Mutating a two-helix minibinder against a RING-type E3 ubiquitin transferase

The starting design is a 67-residue minibinder that lays two helices along a mostly helical target, a RING-type E3 ubiquitin transferase from flowering plants (Mesangiospermae), or possibly one domain of it. Nothing here is measured: structures and binding effects are all computational predictions.

Target sequence: MKLQKANEELGSMFPLFNEFSGSGNALERVLALEIELAEALQAKKRSSILFQSSFFKQHSDEEAVFKSFRDINELIKDMLELKGRYTTVETQLKEMHDRYSQLSLQFAEVEGERQKLTMTLKNVRASKKALCLNRSSSASLGDHSS

Starting design: MDDEEREEAKRLLRLLIRQISRIQRILEDLYEVFAEAGDDDSAALARSVSERFSRPKNNLERFLRSL

Predicted structure:
């Protein structure tokens, strides 16, 4: 019960956990799409040389597309750095969760020991009361102050 | 560029733009994670990277409209 509740809290605190740790990394998908698009554009340039000459003269937008690919590739380096930093935070949170779980177990053990001590003290009090009653009876019988 | 090639380029551009938008949402969530953890340097980097994805995304959207 405590472990299940803690797992639910971790899931709600880190909604990105499955997206970074699952198959199909978003960064890899972006890189694959860039390659497919570049290949599609380049394949048509090669098969249409006459059209490619006219096409190049008209397409500052195509230059902007390939610049955008370079910009995205540079941003991917920062994404990899952030992924590493996120993994560090995730590990620290897991360690804190494990320590909390260990504290919960220690609290349960201390509570159990407290209950044992309480019962022991009750038994000692009962034995001491019985012994005092016997001693008073013996002392009363042995007293000759008559 | 013939019609088949144009439609394939459009499909790939739409997919790429959608994935960049998904990355920006992940970075905004990372910003919140790092801010909650008190790691302000990482939070600032996550926000900066998300904002810097906007320019290449806008360039790709403009190119898509030109096709």
């Amino acid at each position: 019960m405590k472990l299940q509740k803690a797992n639910e809290e971790l899931g709600s605190m880190f909604p990105l956990f499955n997206e970074f740790s699952g198959s199909g990394n978003a960064l890899e998908r972006v890189l694959a799409l860039e390659i497919e698009l570049a290949e599609a554009l380049q394949a048509k340039k090669r098969s249409s040389i006459l059209f490619q000459s006219s096409f190049f003269k008209q397409h500052s937008d195509e230059e902007a597309v390939f610049k955008s690919f370079r910009d995205i590739n540079e941003l991917i380096k920062d994404m990899l750095e952030l992924k590493g930093r996120y993994t560090t935070v995730e590990t620290q949170l897991k360690e804190m969760h494990d320590r909390y779980s260990q504290l919960s177990l220690q609290f349960a053990e201390v509570e159990g020991e407290r209950q044992k001590l309480t019962m022991t003290l009750k038994n000692v009090r009962a034995s001491k009361k019985a012994l005092c009653l016997n001693r008073s009876s013996s002392a009363s019988l042995g007293d000759h102050s008559s | 560029m013939d019609d088949e090639e144009r439609e394939e380029a459009k499909r790939l551009l739409r997919l790429l733009i959608r994935q960049i938008s998904r990355i920006q949402r992940i970075l905004e969530d990372l910003y919140e994670v790092f801010a909650e953890a008190g790691d302000d340097d990482s939070a600032a980097l996550a926000r900066s990277v998300s904002e810097r994805f906007s320019r290449p995304k806008n360039n790709l959207e403009r190119f898509l409209r030109s096709l």

The binder's first helix rests Leu16, Ile20, Ile23, Leu30 and Phe34 on a largely hydrophobic surface that includes the target's Leu33, Ile72, Met79 and Tyr86. Its second helix follows the target from Arg85 back to Asp61, with a hydrogen bond from Ser42 and a salt bridge from Arg52. Below, residues are the binder's unless called the target's.

1. Would a mutant with asparagine in place of Glu8, methionine in place of Leu45 and tyrosine in place of Phe63 outcompete the starting design? Result: Yes, plausibly, by prediction, and it becomes the best design so far. Leu45 packs on the target's Leu82; the longer methionine also reaches the target's Asp78 and Glu81. Tyr63 keeps phenylalanine's contacts with the target's Asp61 and Val65, and position 8 makes no steady contact either way. Methionine's reach may help, but no mutation is tested alone.

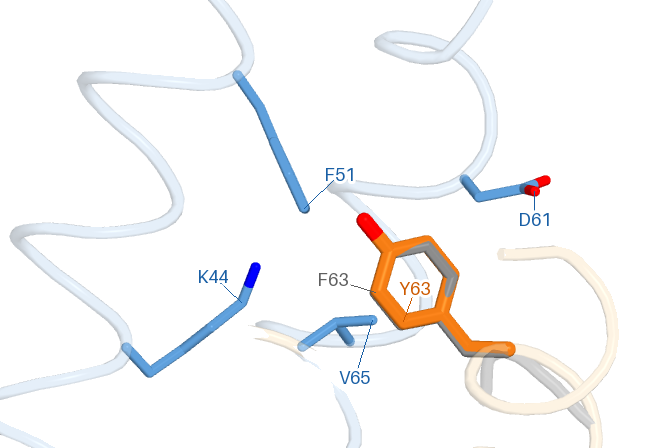
Tyrosine in place of Phe63 near the target's Asp61 and Val65, with the old side chain gray, the new one orange and target residues blue. Dashes in these pictures mark polar contacts in a single prediction; only those that persist from model to model count as bonds in the text.

2. With isoleucine in place of both Leu15 and Ala46, how well does the binder bind? Result: Probably far less well, the prediction says. Leu15 has no steady contact, while Ala46 sits against the target's Leu82. The mutant cannot be placed reliably on the target, so its contacts are unknown. A branched side chain may not fit where alanine does.

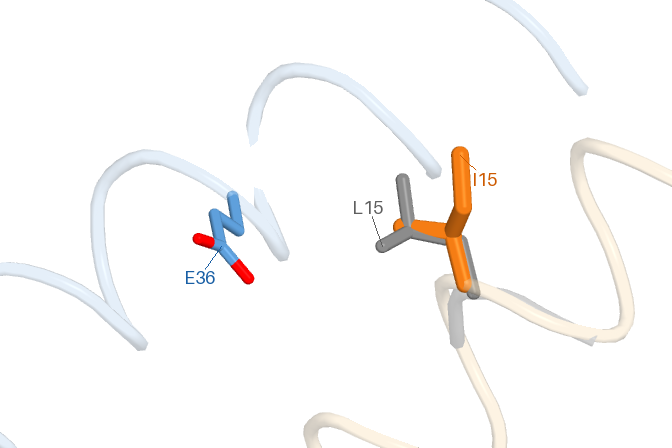
Isoleucine in place of Leu15, overlaid on the earlier pose, with the target's Glu36.

3. What's the verdict on methionine in place of both Ala9 and Pro56? Result: Neutral, with predicted binding about unchanged, so neither is kept. Met9 reaches the target's Leu37, Ala40 and Leu41, where alanine makes no steady contact. Met56 keeps proline's contacts with the target's Ser68 and Ile72 but loses its Asp71, and Ile20 and Leu60 also lose contacts. Gains and losses may cancel.

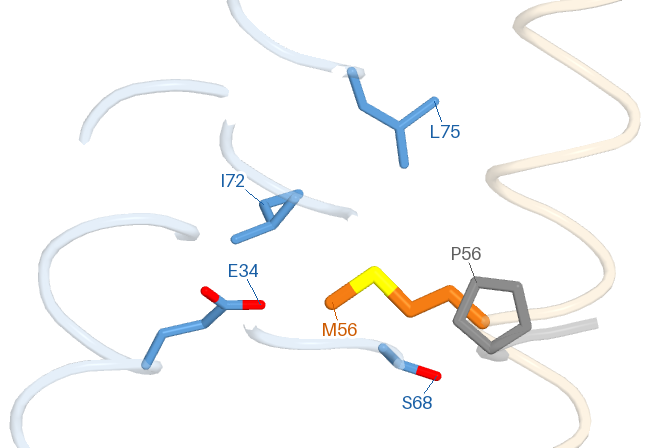
Methionine in place of Pro56, with the target's Ser68 and Ile72.

4. Is methionine in place of Ile26, with proline in place of Ser42, harmful or helpful? Result: Apparently very harmful to predicted binding. Ile26 packs on the target's Met79 in the best design so far, but methionine finds no steady partner. Proline cannot make serine's hydrogen bond to the target's Arg85 and only grazes the target's Leu82. Either loss could matter.

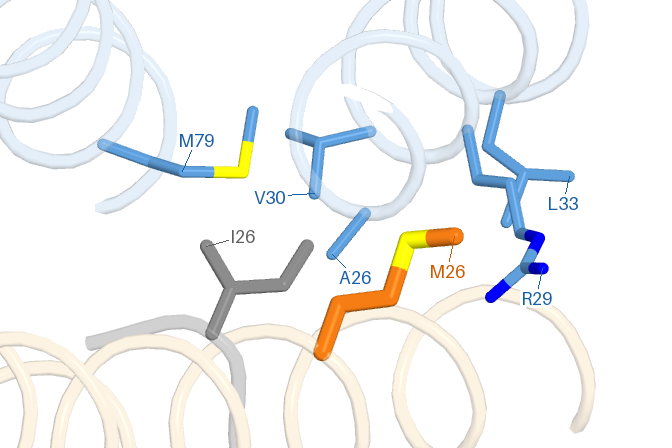
Methionine in place of Ile26, with the target's Val30, Leu33 and Met79.

5. Would glutamine in place of Leu16 and glycine in place of Ala46 outcompete the best design so far? Result: No, the mutant is expected to lose. Polar glutamine keeps leucine's contact with the target's Phe69 but drops the target's Leu37. Glycine, lacking alanine's methyl group, hardly meets the target's Leu82 and tends to destabilize helices. Both mutations thin the hydrophobic packing, a likely cause.

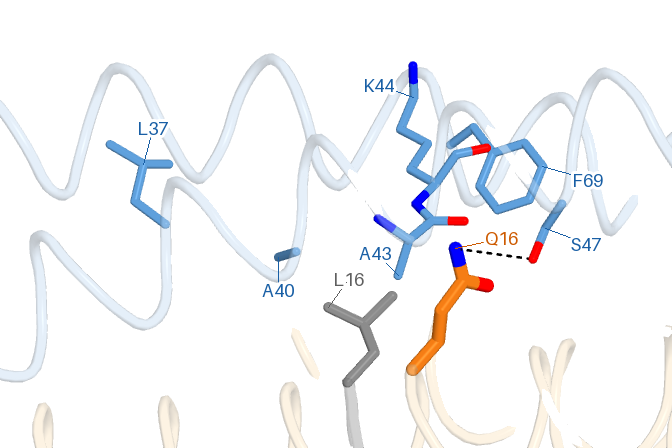
Glutamine in place of Leu16, with the target's Leu37 and Phe69.

6. With glutamine in place of Glu36 and leucine in place of Phe53, how well does the binder bind? Result: Probably about as well as before in the model, and neither is kept. Gln36 picks up the target's Met13, where glutamate has no steady contact. Leu53 covers the target's Ile72 and Leu75, as phenylalanine does, and adds its Met79. This greasy patch seems not to require an aromatic ring.

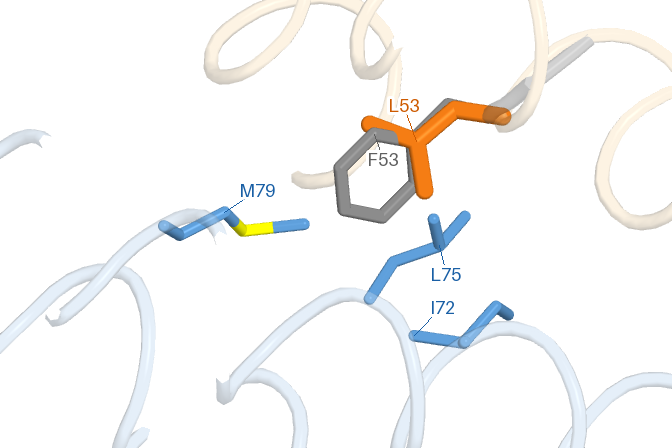
Leucine in place of Phe53, with the target's Ile72, Leu75 and Met79.

7. What's the verdict on isoleucine in place of Val33 and arginine in place of Phe53? Result: Very unfavourable, with much weaker predicted binding. The binder shifts. Position 33 keeps the target's Tyr86 but trades the target's Leu16 for its Arg29. Arg53 stays on the target's Leu75 and hydrogen-bonds to the backbone of its Asp71, but leaves its Ile72. A charge probably suits this hydrophobic patch poorly.

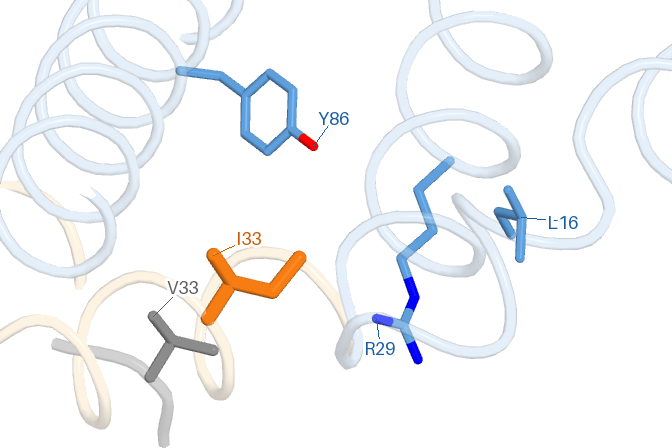
Isoleucine in place of Val33, with the target's Leu16, Arg29 and Tyr86.

8. Is alanine in place of Met45, with tyrosine in place of Phe53, harmful or helpful? Result: Harmful, the prediction suggests. Alanine gives up methionine's packing on the target's Asp78, Glu81 and Leu82, merely brushing the last and the target's Arg85. Tyr53 keeps the target's Ile72 and Leu75, while Val33 loses the target's Tyr86. The shortened side chain is the more visible loss, though tyrosine's hydroxyl may also cost something.

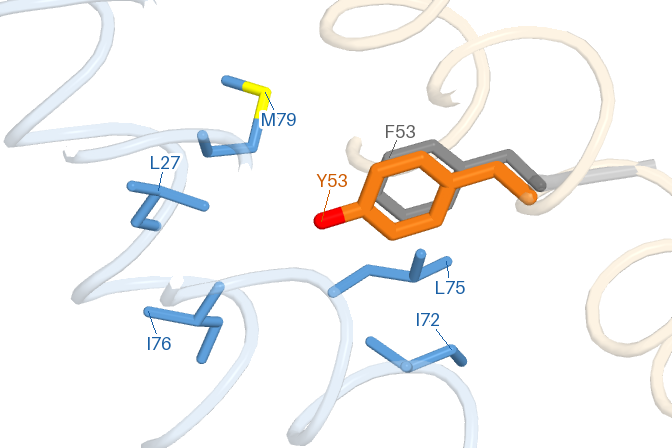
Tyrosine in place of Phe53, with the target's Ile72, Leu75 and Met79.

9. Would phenylalanine in place of Leu12 and glutamine in place of Leu30 outcompete the best design so far? Result: Plausibly not; they look evenly matched in the model, and neither mutation is kept. The binder shifts, and Phe12 meets the target's Leu33, Glu34, Leu37 and Phe69, where leucine has no steady contact. Gln30, like leucine, lies on the target's Tyr86. The ring's new packing may offset a less hydrophobic position 30.

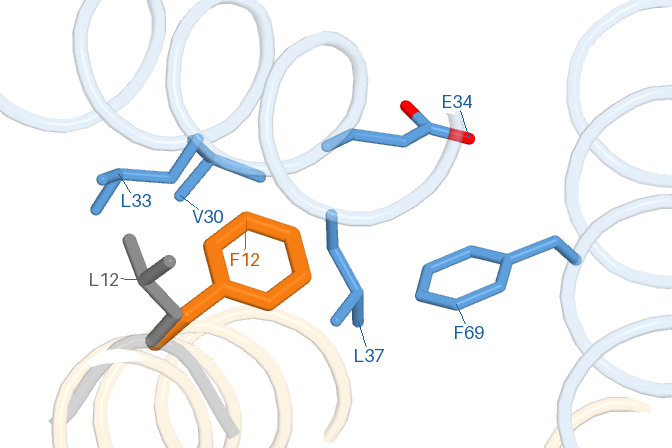
Phenylalanine in place of Leu12, with the target's Leu33, Glu34, Leu37 and Phe69.

10. With aspartate in place of Gln19 and alanine in place of Met45, how well does the binder bind? Result: Probably less well, by prediction. The binder moves, taking position 19 from a faint contact with the target's Leu33 to equally faint ones with its Glu39 and Ala43. Alanine again gives up methionine's packing, and Ala46 leaves the target's Leu82. Both Ala45 mutants fare worse, which hints that length matters there.

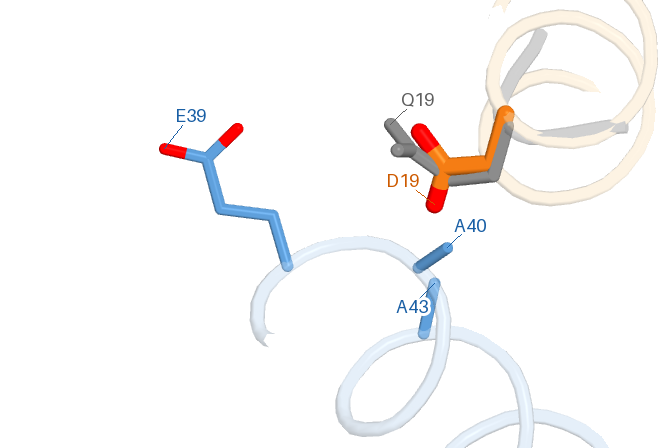
Aspartate in place of Gln19, with the target's Glu39, Ala40 and Ala43.

11. What's the verdict on asparagine in place of Ala9 and threonine in place of Arg52? Result: Unfavourable, with weaker predicted binding. Position 9 makes no steady contact before or after. Threonine still touches the target's Leu75 but, short and uncharged, cannot keep arginine's salt bridge to the target's Asp78, and the binder shifts. Losing that bridge is the likelier cause.

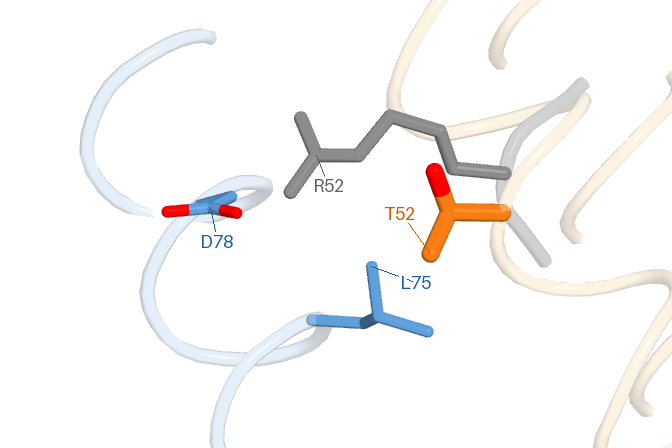
Threonine in place of Arg52, with the target's Leu75 and Asp78.

12. Is aspartate in place of Leu27, with valine in place of Ala37, harmful or helpful? Result: Apparently helpful to predicted binding, and this becomes the best design so far. Valine turns alanine's faint contact with the target's Val89 into hydrophobic packing. Asp27, like leucine, lies on the target's Met79, and the contacts do not explain why a charge is accepted there. Elsewhere, Arg22 gains a salt bridge and Ile26 a contact with the target's Glu19, while Phe53 leaves the target's Ile72.

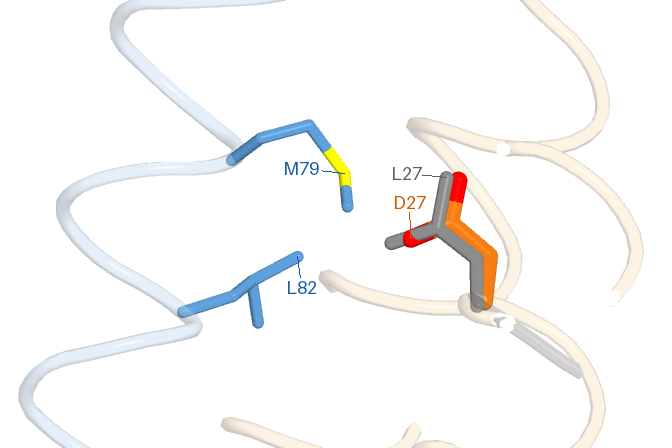
Aspartate in place of Leu27, with the target's Met79 and Leu82.

13. Would glutamate in place of Gln19 and valine in place of Arg22 outcompete the best design so far? Result: Yes, it is expected to, and it takes over that role. The binder's Glu19 adds a salt bridge to glutamine's packing on the target's Arg29, despite lying near the target's like-charged Glu19. Val22 packs on that target glutamate, replacing arginine's salt bridge. Ile23 gains the target's Val30, and Ile26 and Asp29 gain its Phe14, so a snugger fit may contribute.

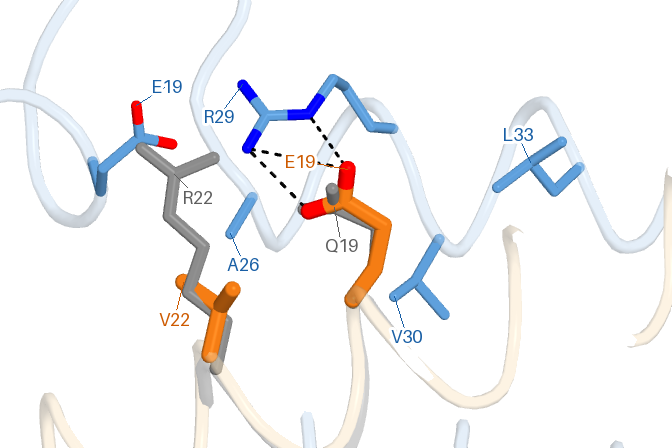
Glutamate in place of Gln19 and valine in place of Arg22, with the target's Glu19 and Arg29.

14. With aspartate in place of Leu12, arginine in place of Glu19 and glutamine in place of Arg25, how well does the binder bind? Result: Probably less well, according to the model. The binder shifts. Position 12 leaves the target's Glu36 and Leu37 to pair with its Arg46, while position 19 leaves the target's Arg29 to pair with its Glu36. Position 25 loses a faint contact with the target's Leu16. The new salt bridges apparently fail to repay lost packing, including that of Leu13 and Leu15.

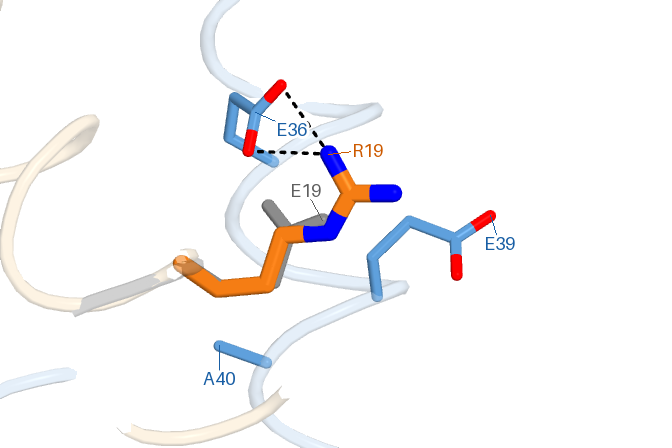
Arginine in place of the binder's Glu19, with the target's Glu36, Glu39 and Ala40.

15. What's the verdict on histidine in place of Glu5 and glutamine in place of Glu19? Result: Neutral, with little predicted change, so neither is kept. Histidine rests on the target's Ala43 and Lys44, where glutamate only skims its Lys44 and Ser47. Gln19 stays on the target's Arg29, losing both the salt bridge and the nearby repulsion. These may cancel, or histidine may compensate; either way, the bridge seems dispensable.

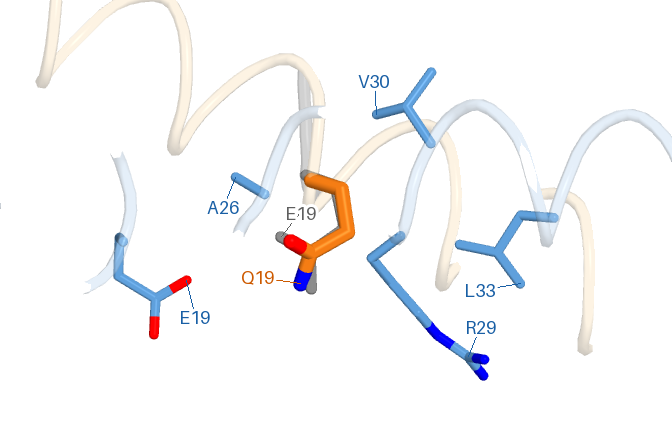
Glutamine in place of the binder's Glu19, with the target's Glu19 and Arg29.

16. Is phenylalanine in place of Leu16, with glutamine in place of Glu36 and tryptophan in place of Val49, harmful or helpful? Result: Harmful, as computed. Phe16 keeps leucine's contacts and adds the target's Leu37 and Ile72; Trp49 keeps valine's and adds the target's Leu75. Gln36 escapes repulsion from the target's Glu9 but loses its Met13. Meanwhile Val22 loses the target's Glu19, and Ile26 the target's Phe14 and Leu16. The bulky rings may pry neighbouring packing apart.

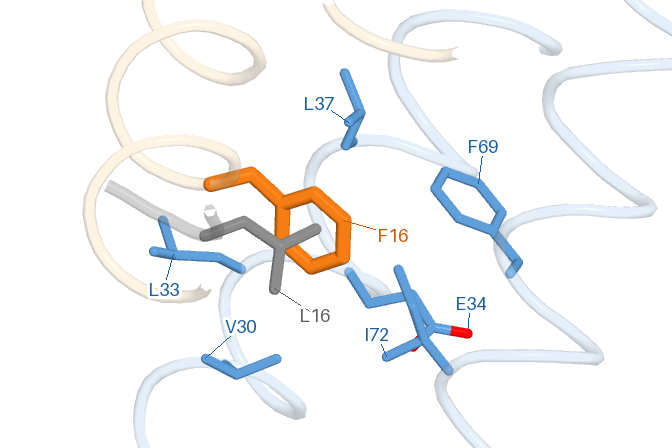
Phenylalanine in place of the binder's Leu16, with the target's Val30, Leu33, Leu37, Phe69 and Ile72.

17. Would phenylalanine in place of Leu15, aspartate in place of Ser42 and histidine in place of Tyr63 outcompete the best design so far? Result: No, it is predicted to lose by a wide margin. Position 15 stays on the target's Leu33, and Asp42 turns serine's hydrogen bond with the target's Arg85 into a salt bridge. The smaller His63 keeps the target's Val65 but loses its Leu41 and Asp61. Val22 and Ile26 also lose contacts. Reduced packing may matter, but blame cannot be assigned to one mutation.

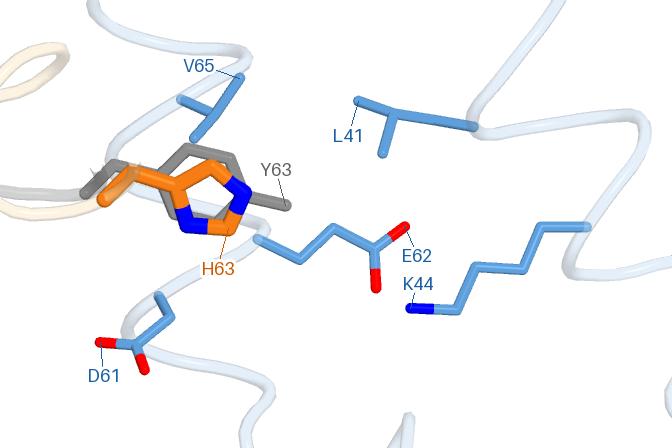
Histidine in place of Tyr63, with the target's Leu41, Asp61 and Val65.

18. With serine in place of Glu5 and asparagine in place of Ser66, how well does the binder bind? Result: Probably about as well as before, by prediction, and neither is kept. Glu5 only brushes the target's Lys44 and Ser47, and Ser66 the target's Asp61. Neither replacement makes a steady contact, which suggests that these positions near the binder's ends contribute little.

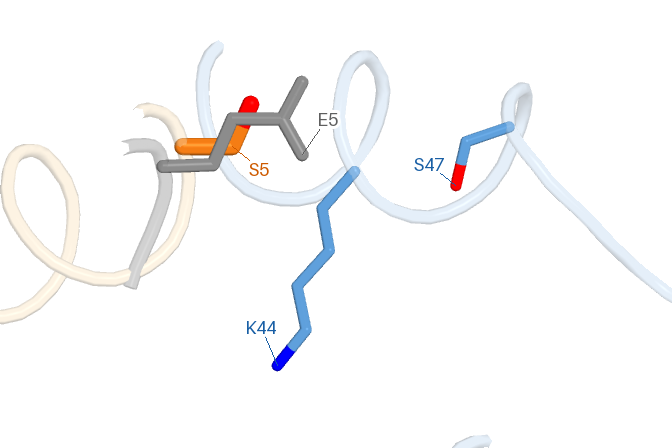
Serine in place of Glu5, with the target's Lys44 and Ser47.

The best design overall is mutant 13, which has a confidently modelled interface and is predicted to bind far better than the start. It carries Asn8, Glu19, Val22, Asp27, Val37, Met45 and Tyr63.

Final design: MDDEERENAKRLLRLLIREISVIQRIDEDLYEVFAEVGDDDSAAMARSVSERFSRPKNNLERYLRSL

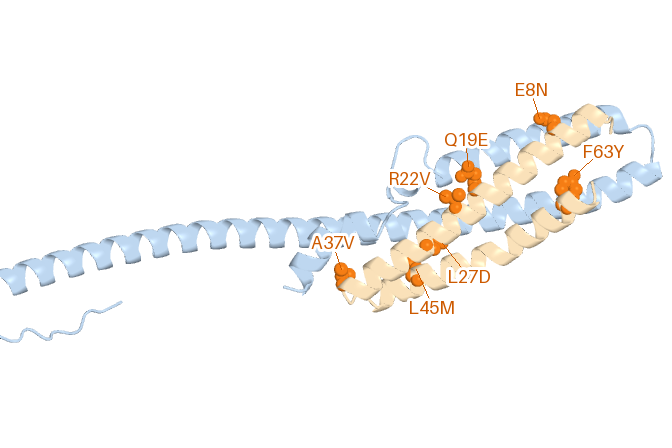
The final complex, with the target pale blue, the binder pale orange and side chains that differ from the start as orange spheres.

What does this target want from a binder? Mutations arrive in groups, so each lesson is an inference, but the predictions favor continuous hydrophobic packing by moderately sized side chains. On the first helix, Leu16 and Ile23 cover the target's Val30 and its surroundings, Ile26 meets the target's Phe14 and Phe20, and Leu30, Val33, Phe34 and Val37 cover the target's Tyr86 and Val89. Valine suits position 22, with glutamate or glutamine at 19.

On the second helix, the predictions favor serine at 42 for the target's Arg85, a long side chain at 45 and alanine at 46 against the target's Leu82, and arginine at 52 for the target's Asp78. Position 53 takes phenylalanine or leucine, and tyrosine suits 63 beside the target's Val65.

They disfavor mutants that shorten 45 or 52, replace Ser42 or Ala46, put arginine or tyrosine at 53, make 16 polar, or load both 16 and 49 with rings. Extra contacts or salt bridges bring no predicted gain when they come at the expense of this packing.